The target was cytidine deaminase.

Target sequence: MRITRDEMLMMMAHVSAGRGTCLRLRVGAVIAIESRVVSQGYNGSPAGEPHCTPESCNPSSPCTRTIHAEVNAINWAKAYGIIDLSKATLYVTDSPCMACSQEIYAAGIRNVVYDREYRIRTGIEWLLEKGVQVSQCSISLATVASCVTLRTTPACRE

Starting minibinder: MSIDELTLEDLAELAKELRKEYDDYNDAMAKFMVELLEKFGDSEENYDKIMDAAMEFQRIMDER

Computed backbone of the complex, before any changes:
Amino acid sequence: MRITRDEMLMMMAHVSAGRGTCLRLRVGAVIAIESRVVSQGYNGSPAGEPHCTPESCNPSSPCTRTIHAEVNAINWAKAYGIIDLSKATLYVTDSPCMACSQEIYAAGIRNVVYDREYRIRTGIEWLLEKGVQVSQCSISLATVASCVTLRTTPACRE
Amino acid sequence: MSIDELTLEDLAELAKELRKEYDDYNDAMAKFMVELLEKFGDSEENYDKIMDAAMEFQRIMDER
Repeated sequence: MRITRDEMLMMMAHVSAGRGTCLRLRVGAVIAIESRVVSQGYNGSPAGEPHCTPESCNPSSPCTRTIHAEVNAINWAKAYGIIDLSKATLYVTDSPCMACSQEIYAAGIRNVVYDREYRIRTGIEWLLEKGVQVSQCSISLATVASCVTLRTTPACRE
Repeated sequence: MSIDELTLEDLAELAKELRKEYDDYNDAMAKFMVELLEKFGDSEENYDKIMDAAMEFQRIMDER
């Protein structure tokens, strides 16, 4: 099975998620232009703030401490001086909520790829109604490793 | 070997070898990431450095 661009970039989004400090859910994102990552993000405390601890995390109420992976990736792209995201694709490990979907659109991103779908689809549906391309790319690291491990015999194709 | 021992020169040599073996950037990056994850991915503490290495590898692959 040959790895696709989306699968490679989603693998990078999952590596970014592994950097996360959230005690509830680790989400990762990368922004790519022409198959090149220009920014990455993971959900976590704002820069300069302490990481979440069991004492500071209140699972019985909505979390207000962490910034979502998608928003962090967009903010870092802007900080790096990337003004035009109209040709960018956002890869995110979990489908965006409504608030993140609005931020994605406002940033100019018109192509979104996710791996895991949240039960609530309002963000995805809103993006689709706005004309954003939204697709799902489900990968596992074991699948990708099998493909590249067989590179001496290029039979790792569908 | 510790991921901290991976130098820019090591990454440049690996990029040179993968460039010879793969004509598609996505295949080369995927191979690079799998090798790092196989060697270092069993510790979440390494993920920052794995991602940093991937970004440096991308930069090297884009150089002439």

Every structure and binding outcome here was computed rather than measured, each verdict resting on a predicted interface.

The first trial made the substitutions Asp48→Gly + Ala54→Glu + Asp62→Asn in the third helix of the starting binder, the initial template. Asp48 and Asp62 formed salt bridges with the target's Arg19 and Arg36, while Ala54 grazed its Met12. The variant was predicted to bind far worse. No reliable pose emerged. Removing those charge pairs and putting a carboxylate beside a methionine could each have hurt.

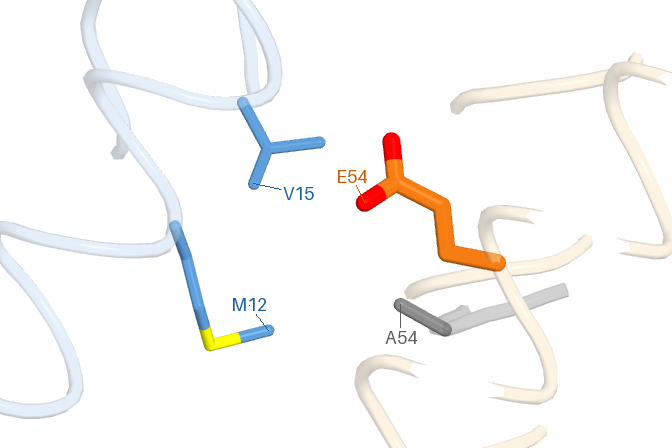
Ala54→Glu near Met12 and Val15, with the old side chain in gray, the new one in orange and the target's residues in blue. Only one of the repeated predictions is pictured each time, with dashes for its possible hydrogen bonds; the text goes by what most predictions agree on, which may be fewer bonds.

The second trial was Lys31→Arg + Met33→Arg + Asp62→Glu. In the second helix, Lys31 lay against the target's Val148 and Arg151, and Met33 against its Met11 and Val15; Asp62 paired with its Arg36. The prediction suggested that this variant bound much less strongly than the template. It could not be placed with confidence. Arg33 was a likely culprit, since burying a charge among nonpolar side chains is costly.

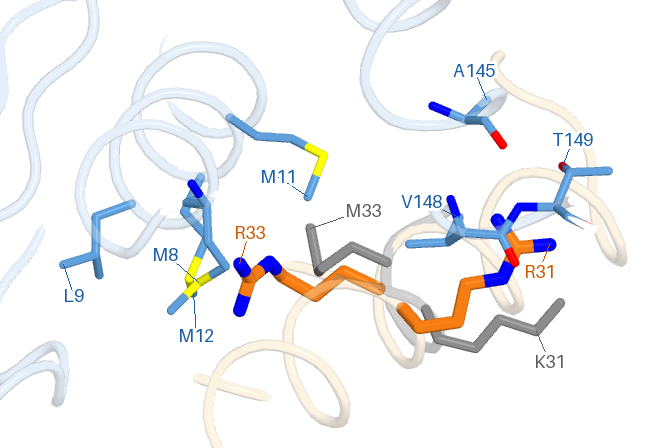
Met33→Arg and Lys31→Arg, overlaid on the template's pose, near the target's Met8, Met11, Met12 and Val148.

Next came Glu21→Arg + Tyr22→Phe + Glu44→Arg. Glu21, in the first helix, and Glu44, in the third, made salt bridges with the target's Arg151 and Arg26, and the loop residue Tyr22 brushed its Arg151. For predicted binding, the combination was very harmful. The pose was uncertain, perhaps because both charge reversals turned attraction into repulsion.

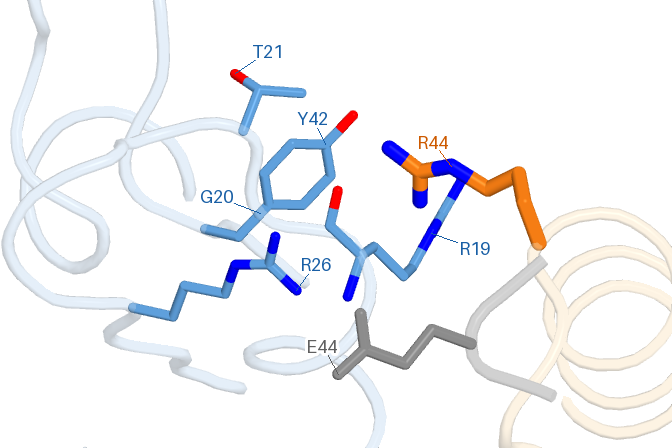
Glu44→Arg, overlaid on the template's pose, near the target's Arg19, Arg26 and Tyr42.

The fourth trial combined Glu21→Ser + Tyr25→Phe + Leu37→Tyr. Glu21 paired with the target's Arg151; in the second helix, Tyr25 rested on the target's Met8 and Arg36, and Leu37 on its Val15. As a variant of the template, this was a far weaker binder in the model. No dependable complex resulted. Tyr37 may have been too bulky, though the loss of Glu21's charge or Tyr25's hydroxyl could also have mattered.

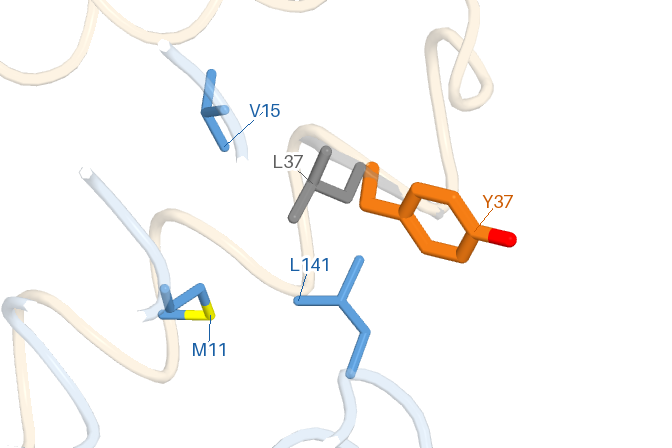
Leu37→Tyr, overlaid on the template's pose, near the target's Met11, Val15 and Leu141.

The fifth trial tried Asp27→Ser + Glu44→Pro. Asp27, in the second helix, only skimmed the target's Arg2 and Ile3, while Glu44 held the salt bridge to its Arg26. Binding rose, according to the model, and the variant became the template. Ser27 lightly touched the same residues and also Val148, and Pro44 grazed the target's Gly18. Elsewhere, Tyr22 gained a hydrogen bond to the target's Val148 backbone and Tyr47 settled on its Val15. The Arg26 bridge was evidently dispensable. Proline often suits the start of a helix and may have steadied this one, but neither substitution was tested alone.

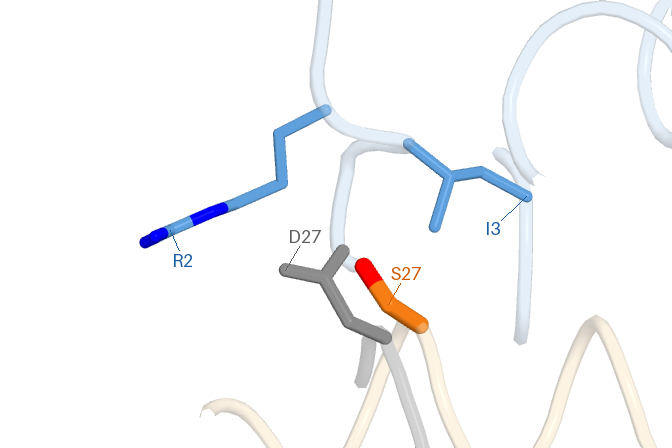
Asp27→Ser beside the target's Arg2 and Ile3.

The sixth trial was Asn26→Asp + Val34→Ala + Tyr47→Thr. In the second helix, Asn26 touched the target's Arg5 and Met8, and Val34 nestled among its Met11, Leu141, Val144 and Ala145. Tyr47, in the third, covered its Val15, Gly18 and Arg19. With these substitutions, predicted binding suffered. Asp26 gained a salt bridge to Arg5 and Thr47 a hydrogen bond to the Gly18 backbone, but Ala34 hardly reached the target, and binder residues 33, 37 and 47 all lost hold of Val15. The new polar bonds apparently could not repay the lost nonpolar packing.

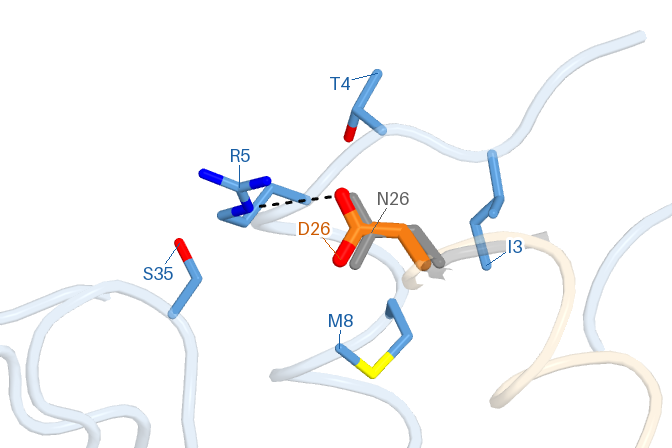
Asn26→Asp near the target's Arg5, Met8 and Ser35.

Met33→Tyr + Tyr47→Arg + Gln58→Thr followed. Met33 and Tyr47 both leaned on the target's Val15, while Gln58, in the third helix, lay against its Arg36 and hydrogen-bonded to its Val37 backbone. The variant was predicted to bind far worse. Its placement was unreliable. Plausibly Tyr33 crowded the interface, Arg47 was repelled by the target's Arg19, or Thr58 was too short to reach the backbone.

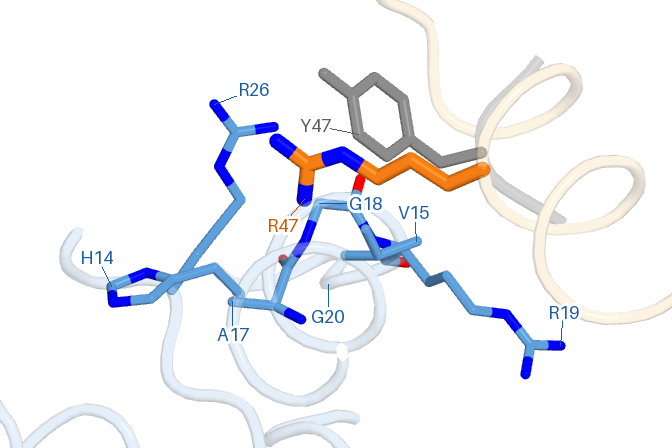
Tyr47→Arg, overlaid on the template's pose, near the target's Val15, Gly18 and Arg19.

The eighth trial made Tyr22→Phe alone. The template's tyrosine rested on the target's Val148 and hydrogen-bonded to that residue's backbone. It seemed from the prediction that the variant bound more strongly, and it became the template. Phe22 kept the packing without the hydrogen bond. The ring was probably what mattered, since a hydroxyl must shed water to bond at an interface and may gain little in return. The result also pointed to the charge reversals as the trouble in the third trial.

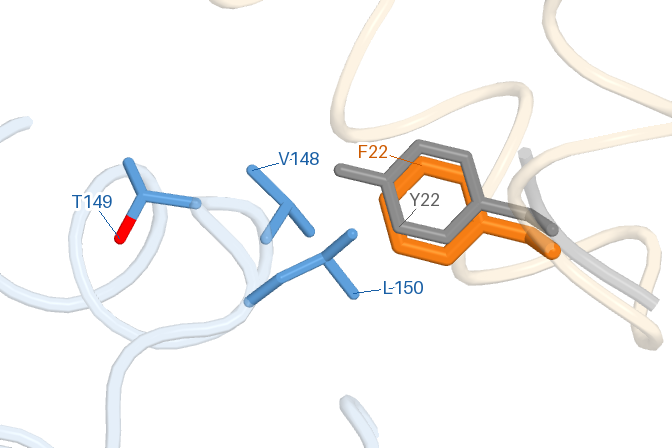
Tyr22→Phe beside the target's Val148, Thr149 and Leu150.

The ninth trial was Met33→Ile, at the residue touching the target's Met11 and Val15. For predicted binding, the substitution was inconsequential, and the template kept its methionine. Ile33 held on to Met11 and traded Val15 for Met12. The site seemed to accept another aliphatic side chain of similar size, whereas arginine and tyrosine had appeared there only in much poorer combinations.

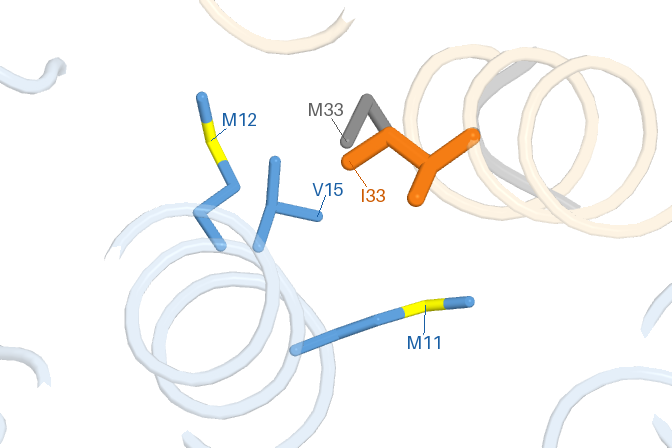
Met33→Ile among the target's Met11, Met12 and Val15.

The tenth trial brought together Lys31→Arg + Glu35→Asp + Glu63→Ala. Lys31 lay on the target's Val148; Glu35 and Glu63, in the second and third helices, had no lasting contact with the target. This variant was a stronger predicted binder and took over as the template. Arg31 hydrogen-bonded to the Val148 backbone and extended its packing to Leu150, while Asp35 and Ala63 stayed clear. Arginine's longer reach and broad guanidinium group offered the likeliest explanation, although the substitution was not isolated. Its presence here also made it an unlikely cause of the second trial's result.

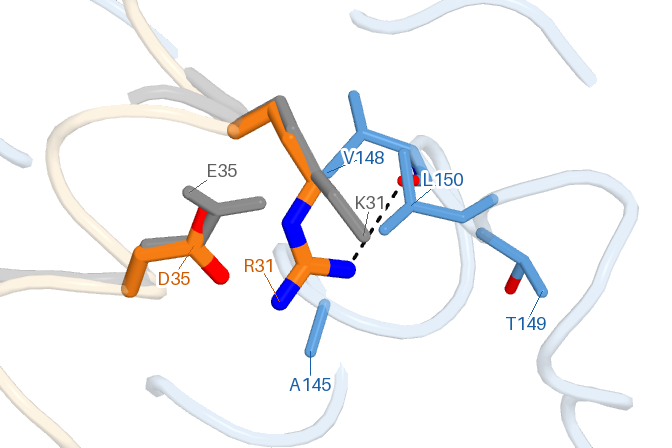
Lys31→Arg and Glu35→Asp near the target's Ala145, Val148 and Leu150.

Next was Leu18→Ile + Val34→Leu. Leu18, in the first helix, made no steady contact with the target, whereas Val34 sat among the target's Met11, Leu141, Val144 and Ala145. Binding dropped in the model. Ile18 stayed out of contact and Leu34 no longer touched Leu141. The binder's Leu37, Ile50 and Met51 also lost the target's Leu141, Val15 and Ser16, respectively, although Asp48 gained packing on Arg19. The larger leucine may have nudged the helices out of place, but Ile18 could have been responsible as well.

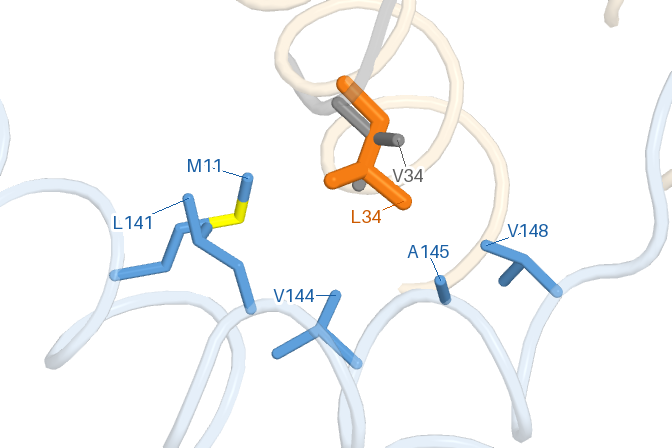
Val34→Leu among the target's Met11, Leu141, Val144 and Ala145.

The twelfth trial was Phe22→Met + Asp48→Ser + Met51→Gln. Phe22 lay on the target's Val148 and Leu150, and Asp48 paired with its Arg19. Met51, in the third helix, reached across its Met12, Val15, Ser16, Arg19 and Gln40. Here predicted binding suffered greatly. No convincing pose remained. A polar amide probably suited Met51's largely nonpolar site poorly, though the ring and the salt bridge had been removed too.

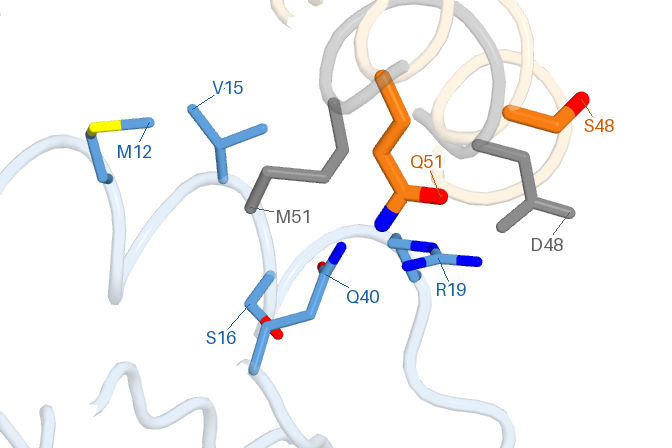
Met51→Gln and Asp48→Ser, overlaid on the template's pose, near the target's Met12, Val15, Arg19 and Gln40.

The thirteenth trial made Leu6→Ile + Ala53→Leu, in an early loop and the third helix, where neither residue consistently touched the target. The variant was predicted to bind about as well, and the template was retained. The new side chains also stayed off the interface, which likely explained the tolerance. Asn26 lost a hydrogen bond to the target's Ser35 at no evident cost.

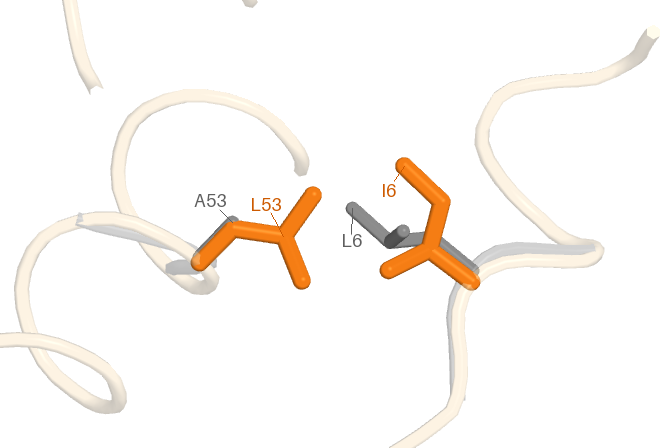
Leu6→Ile and Ala53→Leu, with no target residue near enough to be drawn.

Leu18→Ile + Ile60→Val altered positions in the first and third helices that likewise lacked steady target contacts. It seemed from the model that this variant bound less strongly than the template. Neither new residue met the target, yet Val34 slipped from the target's Leu141 and Val144, and Met51 from its Arg19. The contacts did not reveal why, though the binder's own packing may have shifted. Ile18 had also appeared in the eleventh trial, which left the case against Leu34 uncertain.

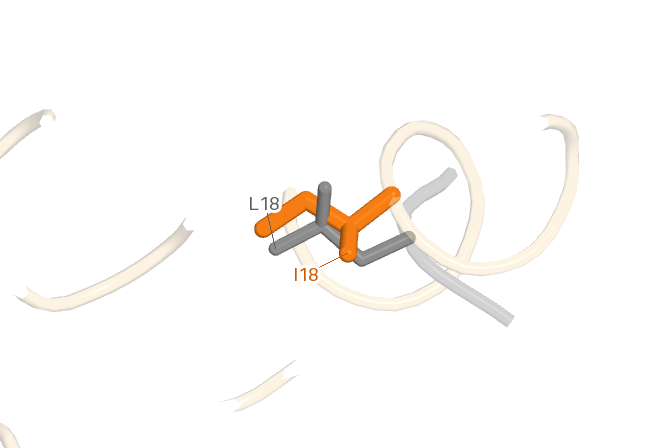
Leu18→Ile, with no target residue within drawing distance.

The fifteenth trial was Glu38→Asn + Met51→His. Glu38, in the second helix, only brushed the target's Leu141 and Ala145, while Met51 filled the site around its Met12, Val15 and Gln40. For predicted binding, the pair was severely harmful. The model found no trustworthy pose. A rigid, polar ring probably could not mould to that site as methionine did, in keeping with the earlier Gln51 variant, although neither was tested singly.

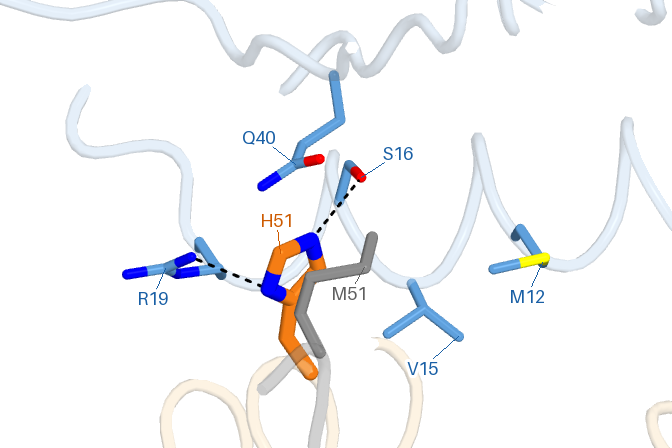
Met51→His among the target's Met12, Val15, Ser16, Arg19 and Gln40.

The sixteenth trial was Asp23→Met, at a loop residue that formed a salt bridge with the target's Arg2. As a variant of the template, this was a far weaker predicted binder. No confident arrangement was found. Since nothing else had changed, the aspartate clearly mattered to the prediction, presumably through its charge and perhaps by shaping the loop.

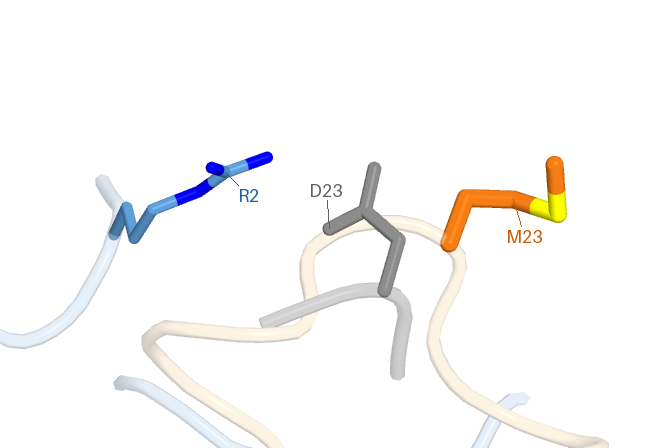
Asp23→Met, overlaid on the template's pose, beside the target's Arg2.

The best design overall came from the tenth trial and carried Tyr22→Phe + Asp27→Ser + Lys31→Arg + Glu35→Asp + Glu44→Pro + Glu63→Ala. It was predicted to bind far better than the starting design, through a confidently modelled interface.

Final sequence: MSIDELTLEDLAELAKELRKEFDDYNSAMARFMVDLLEKFGDSPENYDKIMDAAMEFQRIMDAR

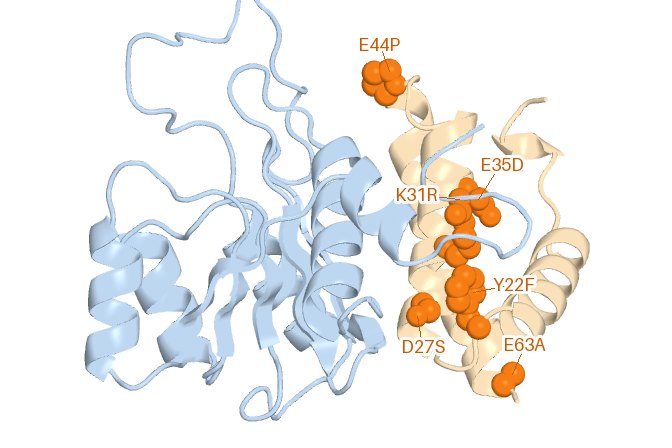
The whole final complex, with the target in pale blue, the binder in pale orange and the side chains that differ from the start as orange spheres.

The predictions favored a binder that laid well-fitted nonpolar side chains over the target's Met8, Met11, Met12, Val15 and Leu141. Met51 had broad contacts, position 33 accepted methionine or isoleucine, and Val34, Leu37 and Tyr47 extended the patch, with Tyr25 and Met29 covering Met8. At the target's Val148 and Leu150, the models preferred phenylalanine to tyrosine at binder position 22 and probably arginine to lysine at 31.

Around this core, they favored acids facing the target's arginines. Asp23 at Arg2 had the clearest support, while Asp48 at Arg19, Asp62 at Arg36 and the hydrogen bond from Gln58 to the Val37 backbone were altered only in combinations. The bridge to Arg26 could be spared, with Pro44 and Ser27 introduced together. The predictions argued against positive charges facing those arginines, polar or oversized residues in the nonpolar core, and trading snug packing for extra polar bonds. Even conservative substitutions away from the interface, such as the pair at 18 and 60, could weaken predicted binding.